The starting design is an 80-residue minibinder aimed at a putative pre-16S rRNA nuclease from the Patescibacteria group. Its first and third helices lie across a target strand and a neighbouring helical surface. Every structure and effect described here is predicted, with no input from binding measurements.

Target sequence: MKILGIDYGRKKIGLALADTSLGVVEPLLTLPFLGFLKEISGIVSRYEFKKIVIGNPGGLIEKEIFEFGKKIKKETGLEVDFHDETLTTVDAQKVLLQSGKKRKQRQKKEDAIAAALMLESYLEGGVNNV

Starting design: DEEREAILRRILNIMRQWYEFVKKYILKKMGPKVGKKFKKEFEKLEKELKKAKNIEEARKVYRKFIRRVRRIYRRMLKSQ

Predicted structure:
């Protein structure tokens, strides 16, 4: 079964492919957010994805991610699941201590790696749910 | 059989693609020592995967590699 992993961003979307028969995940693409909803059905068809997983880091972006998931389900007709990516309490405190500085900026092409690592984590913890 | 060999080759190719992504997009942000160490680790695991006799052995090697990738990625995030 092929699962599409999505790392949501307001400007960029990271994509990854999981093949559960092989037990592997690969980074696929980084695409602009603008126009992504027009692209998604073709991507689903091309790779024959059967399920979509969207990373959810929690916090302020969480509602936005849930709304994005609704649009993806409407466009594709596929099951959309969310993977909880919240940092541990210790990691969250480290991020807060650094919040007085500029936030880290991810490079555009790193988004596909982020999507792939999210999807690997989902499969490690959620394999029993499939 | 041929199907098994094709699966093993695909797992190997996916691991190689991972290595190229990490090298190009993550290791550039880290010192050359990290890159050299990661390259040696990848070469060791690539050799182990090429020797895998079945899919489960190859998946174990692949998972070792992904754990190392996740560690480097987390280190990159902490280093800003």
């Amino acid at each position: 079964m092929k699962i599409l992993g999505i790392d949501y961003g307001r400007k960029k979307i990271g994509l990854a492919l999981a093949d559960t028969s092989l037990g592997v995940v690969e980074p696929l693409l980084t695409l602009p957010f603008l126009g992504f909803l027009k692209e998604i059905s073709g991507i689903v068809s091309r790779y024959e994805f059967k399920k979509i997983v969207i990373g959810n880091p929690g916090g302020l972006i969480e509602k936005e991610i849930f709304e994005f998931g609704k649009k993806i389900k409407k466009e594709t007709g596929l099951e959309v699941d969310f993977h909880d990516e919240t940092l541990t309490t210790v990691d969250a405190q480290k991020v807060l201590l650094q919040s007085g500085k500029k936030r880290k900026q991810r490079q555009k092409k790193e988004d596909a790696i982020a999507a792939a690592l999210m999807l690997e984590s989902y499969l490690e913890g959620g394999v029993n749910n499939v | 059989d041929e199907e098994r060999e094709a699966i093993l080759r695909r797992i190997l190719n996916i691991m190689r693609q991972w290595y190229e992504f990490v090298k190009k997009y993550i290791l550039k942000k880290m010192g050359p020592k990290v890159g050299k160490k990661f390259k040696k680790e990848f070469e060791k695991l690539e050799k182990e995967l090429k020797k895998a006799k079945n899919i489960e052995e190859a998946r174990k090697v692949y998972r070792k590699f992904i754990r190392r990738v996740r560690r480097i990625y987390r280190r990159m995030l902490k280093s800003q």

The binder's Trp18 and Tyr62 both hydrogen-bond to the backbone of target Val25. Nonpolar contacts surround them, while salt bridges reach the target's Glu26, Glu110 and Glu124. Each trial is compared with the baseline, the best design so far.

## Trial 1

Q: Do Trp18 to Arg and Tyr25 to Leu strengthen binding?

A: No, predicted binding gets much weaker, and no reliable pose emerges. Binder Trp18 normally rests against target Pro27, Ala116 and Leu117, a greasy patch that probably suits arginine poorly. Binder Tyr25's contacts with target Lys109 and Ile113 are also at stake.

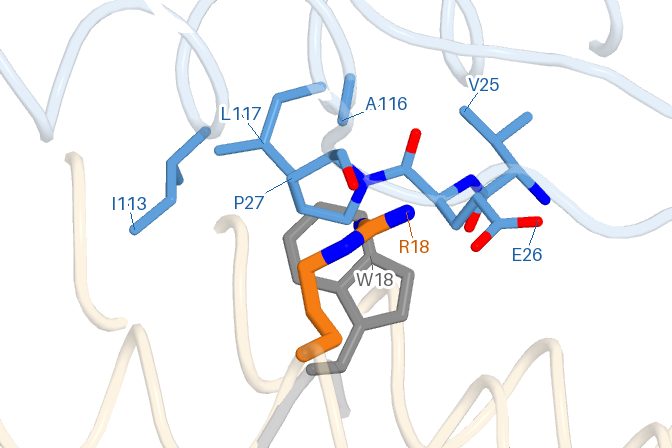
Trp18 to Arg, overlaid on the earlier pose near target Val25, Pro27 and Leu117, with the old side chain gray, the new orange and target residues blue. These views use one predicted model apiece and draw its polar contacts as dashes; the description keeps to bonds found in a majority of the models.

## Trial 2

Q: Briefly: Arg10 to Leu, Tyr62 to Trp, and binding?

A: The pair is predicted to impair it. Binder Leu10 still touches target Leu22 but cannot form the salt bridge to Glu26. Binder Trp62 keeps the hydrogen bond to target Glu120 but loses the one to Val25's backbone. Either loss could matter.

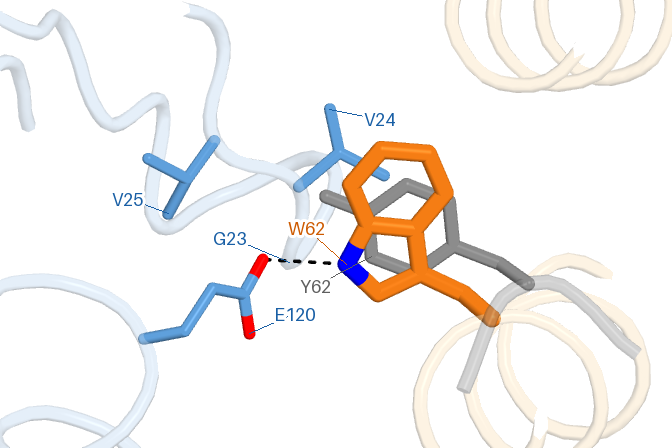
Tyr62 to Trp, with target Val24, Val25 and Glu120.

## Trial 3

Q: Would Ile11 to Lys with Leu77 to Ile be a step backward?

A: Yes, modelled binding worsens sharply, leaving no dependable pose. Binder Ile11 lies against target Val24, where a charge may be unwelcome. Binder Leu77 has no consistent target contact, though its replacement cannot be ruled out as a cause.

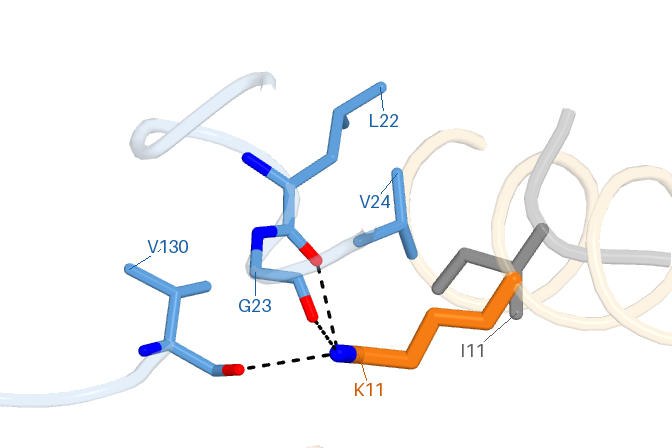
Ile11 to Lys, with target Leu22 and Val24.

## Trial 4

Q: What's the likely effect of Tyr25 to Leu with Tyr73 to Phe?

A: A predicted gain in binding, and both enter the baseline. The pose shifts, and binder Phe73 adds target Val95 to the existing Leu117 contact. Shedding a hydroxyl may suit these nonpolar neighbours. Binder Leu25 leaves target Lys109 and Ile113 and only grazes Val95 and Leu96. Its tolerance here points to Arg18 as the trouble in trial 1.

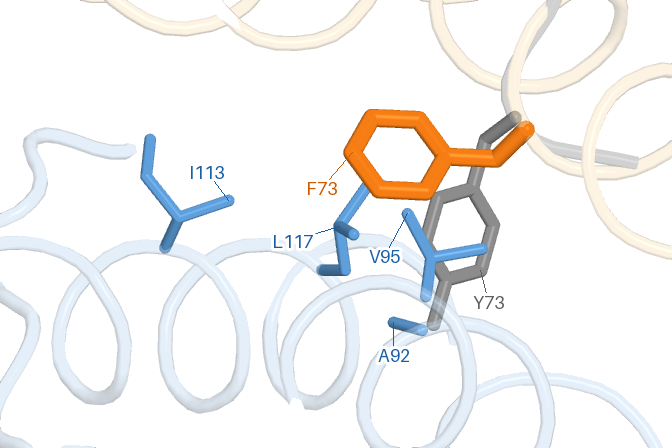
Tyr73 to Phe, with the old binder overlaid on the new pose near target Val95 and Leu117.

## Trial 5

Q: Do Arg10 to Met and Met76 to Phe strengthen binding?

A: No, computed binding gets far weaker, and the pose becomes uncertain. Methionine cannot supply binder Arg10's salt bridge, made in this baseline with target Asp19. A rigid ring at binder position 76 may also fit poorly against target Val95.

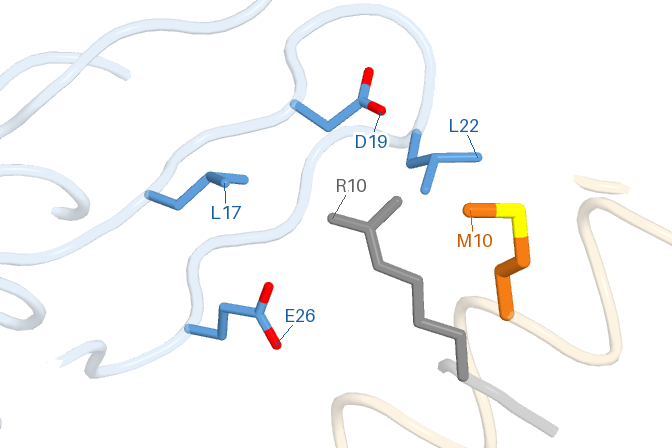
Arg10 to Met, with target Asp19, Leu22 and Glu26.

## Trial 6

Q: Briefly: Phe73 to His and binding?

A: It impairs predicted binding. The binder shifts, and its His73 meets target Ile113, Ala114 and Leu117 but loses Val95. These partners are all nonpolar, so the more polar ring is probably a poorer match.

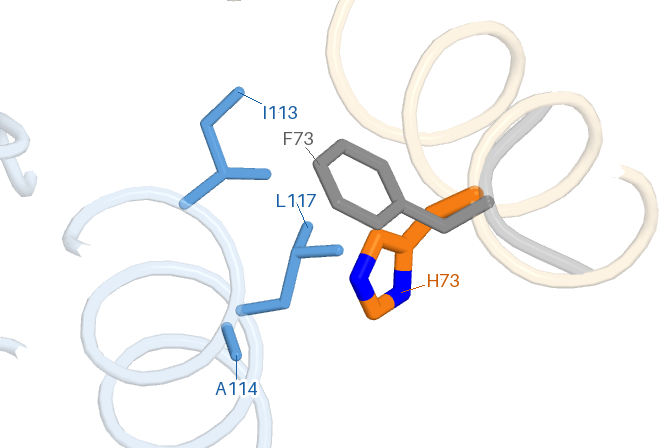
Phe73 to His, with the old binder overlaid on the new pose near target Ile113, Ala114 and Leu117.

## Trial 7

Q: Would Ile14 to Val with Gln17 to Asn be a step backward?

A: No, a predicted step forward, and both join the baseline. Binder Val14 retains target Val24 and Glu26. Binder Asn17 keeps the hydrogen bond to target Glu26 and trades one with Lys109 for one with Pro27's backbone. As the pose shifts, binder Phe21 gains target Pro27 and Ala112. The shorter side chains may let the helix settle better, though neither earns the credit alone.

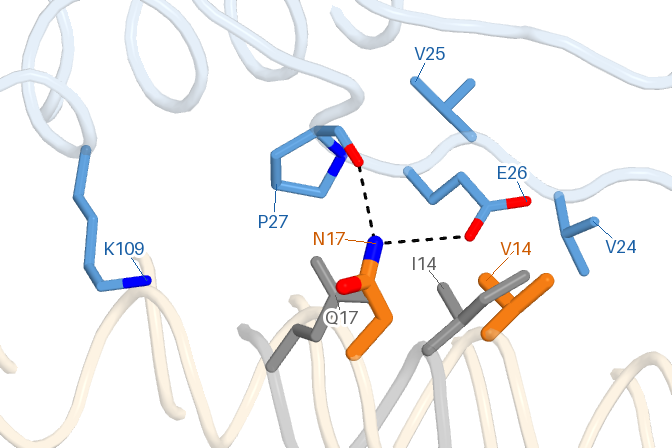
Ile14 to Val and Gln17 to Asn, with target Val24, Glu26, Pro27 and Lys109.

## Trial 8

Q: What's the likely effect of Asn17 to Asp with Arg59 to Gln?

A: A large predicted loss in binding. Binder Asp17 gives up both hydrogen bonds and puts a negative charge beside target Glu26, probably repelling it. Binder Gln59 still bonds to the backbone of target Leu22, but no longer to that of Ser21.

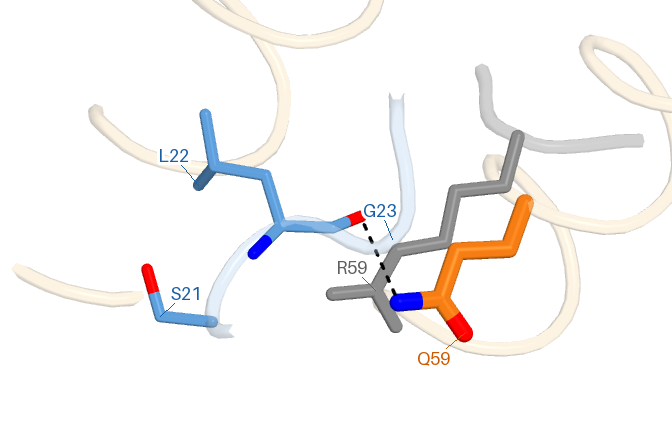
Arg59 to Gln, with target Ser21, Leu22 and Gly23.

## Trial 9

Q: Do Arg59 to His and Arg74 to His strengthen binding?

A: No, modelled binding gets weaker. Binder His59 keeps the bond to target Leu22's backbone and touches Gly23, but misses Ser21. Binder position 74 only brushes the target either way. Losing positive charge near a glutamate-rich surface might contribute.

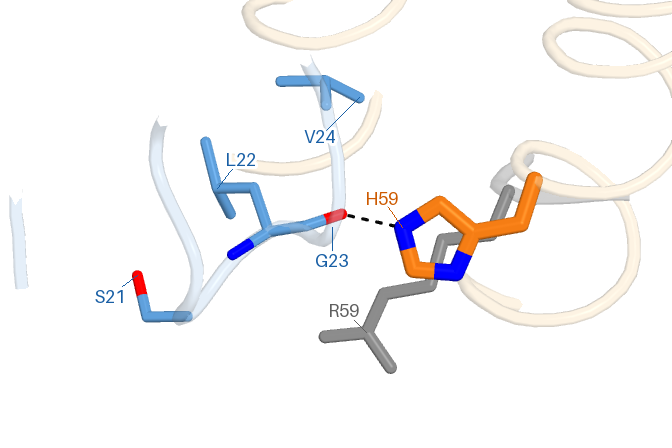
Arg59 to His, with target Ser21, Leu22 and Gly23.

## Trial 10

Q: Briefly: Arg10 to Tyr, Trp18 to Leu, and binding?

A: Together they severely impair predicted binding, and no trustworthy pose remains. Tyrosine cannot form binder Arg10's salt bridge to target Asp19. Leucine lacks both binder Trp18's broad ring and the NH that can bond to target Val25's backbone.

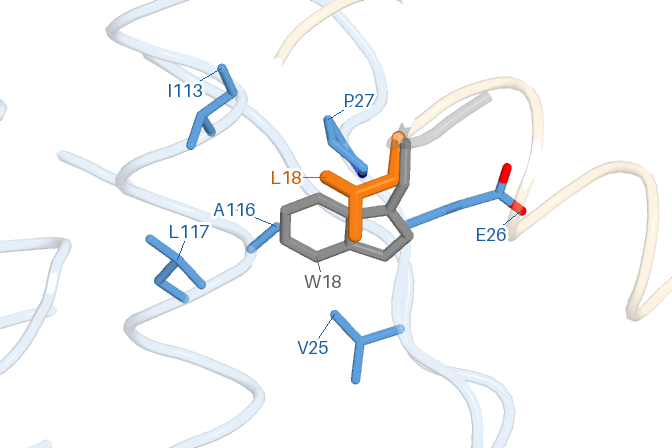
Trp18 to Leu, overlaid on the earlier pose near target Val25, Pro27 and Leu117.

## Trial 11

Q: Would Ile66 to Glu be a step backward?

A: Yes, computed binding worsens greatly. Binder Ile66 only skims target Glu120, whereas Glu66 brings a negative charge near both Glu120 and Glu124. Binder Tyr62 also loses its bond to target Glu120. Repulsion probably outweighs the new salt bridges made by binder Arg70 and Arg74.

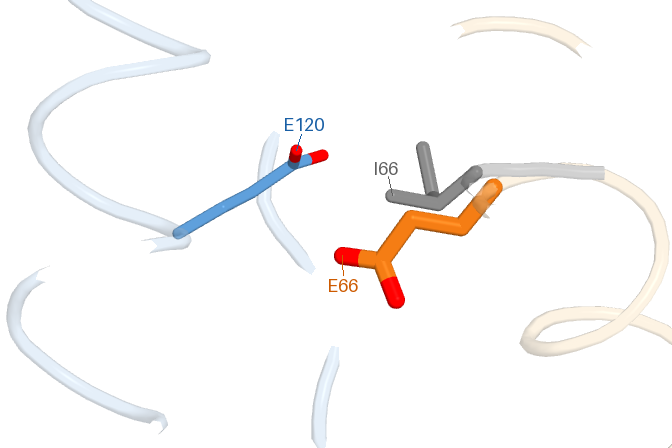
Ile66 to Glu, with target Glu120.

## Trial 12

Q: What's the likely effect of Val14 to Thr with Arg70 to Val?

A: A large loss in predicted binding. Binder Thr14 keeps the same partners but brings a hydroxyl near nonpolar target Val24. Binder Val70 forfeits the salt bridge to target Glu124 and hardly reaches Leu117. Either replacement could be responsible.

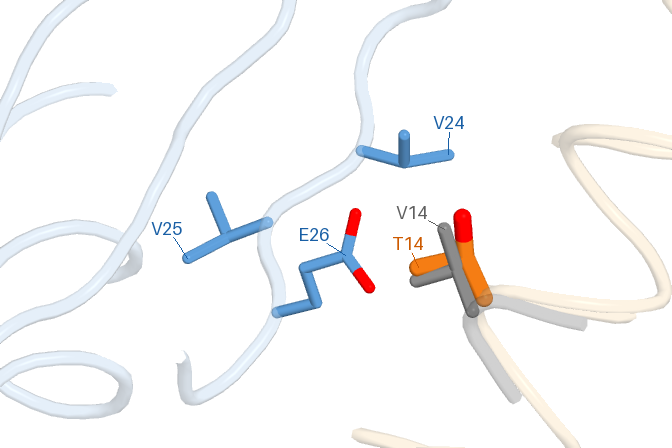
Val14 to Thr, with target Val24, Val25 and Glu26.

## Trial 13

Q: Does Trp18 to Met strengthen binding?

A: No, predicted binding gets much weaker. Binder Met18 retains only target Pro27, losing the Val25 backbone bond and the contacts with Glu26, Ala116 and Leu117. The pose shifts, and the binder's Tyr62 and Arg70 lose their links to target Glu120 and Glu124. This lone replacement suggests that the tryptophan anchors the interface in a way that greasiness alone cannot.

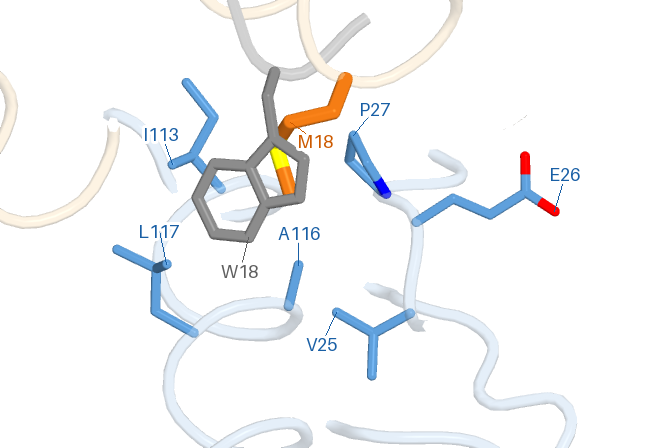
Trp18 to Met, with target Val25, Pro27, Ala116 and Leu117.

## Trial 14

Q: Briefly: Ile7 to Gln and binding?

A: It improves predicted binding and enters the baseline. Binder Gln7 touches target Leu22, just as isoleucine does. Elsewhere, binder Lys29 loses its salt bridge to target Glu110, and binder Arg59 loses some hold on target Ser21 and Leu22. The contacts do not explain the gain.

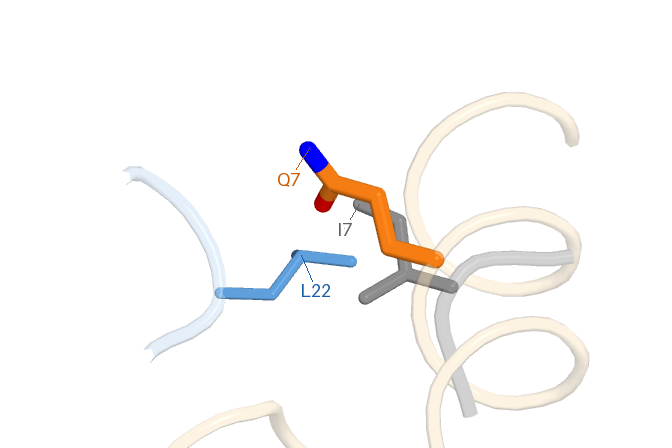
Ile7 to Gln, with target Leu22.

## Trial 15

Q: Would Arg10 to His with Phe21 to Met be a step backward?

A: Yes, modelled binding worsens. Binder His10 keeps target Leu22 but loses the salt bridge, now made with Glu26. Binder Met21 retains target Pro27, Lys109 and Ile113 but misses Ala112, perhaps filling this space less well than a ring.

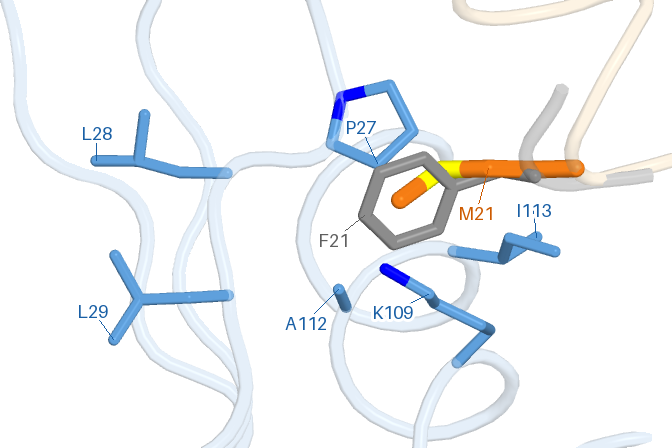
Phe21 to Met, with target Pro27, Lys109, Ala112 and Ile113.

## Trial 16

Q: What's the likely effect of Gln7 to Leu with Asn17 to Arg?

A: A predicted loss in binding. Binder Leu7 still touches target Leu22. Binder Arg17 gains a salt bridge to target Glu26 but gives up the Pro27 backbone bond. In the shifted pose, binder Arg10 switches from target Glu26 to Asp19, and binder Arg70 loses target Glu124. The new bridge may simply displace an existing one.

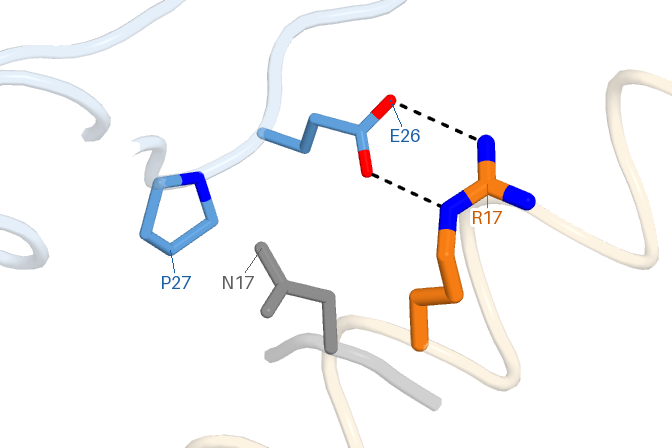
Asn17 to Arg, with target Glu26 and Pro27.

## The best design

The design from trial 14 is best overall, with a confidently modelled interface and far better predicted binding than the start. It carries Ile7 to Gln, Ile14 to Val, Gln17 to Asn, Tyr25 to Leu and Tyr73 to Phe.

Final design: DEEREAQLRRILNVMRNWYEFVKKLILKKMGPKVGKKFKKEFEKLEKELKKAKNIEEARKVYRKFIRRVRRIFRRMLKSQ

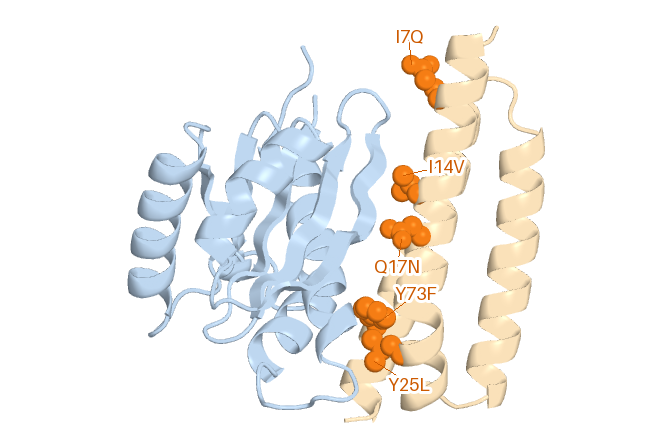
The final complex, with the target pale blue, the binder pale orange and the side chains that differ from the start as orange spheres.

## What this target wants

The predictions favor tryptophan at binder position 18, bonding to target Val25's backbone while covering Pro27, Ala116 and Leu117. They favor phenylalanine over histidine at binder position 73, against the target's nonpolar helical surface, and glutamine over isoleucine at position 7.

Paired replacements give less certain support to nonpolar binder Ile11 and Val14 over target Val24, binder Phe21 beside target Ile113, and hydrogen bonds from binder Asn17 and Tyr62 to the target backbone. They also favor binder arginines at 10, 59 and 70, reaching target Glu26, the Leu22 backbone and Glu124 respectively.

The predictions disfavor replacing the binder's Trp18, putting polar groups against nonpolar patches, and placing acidic side chains near the target's glutamates, most clearly at binder position 66 and probably at 17.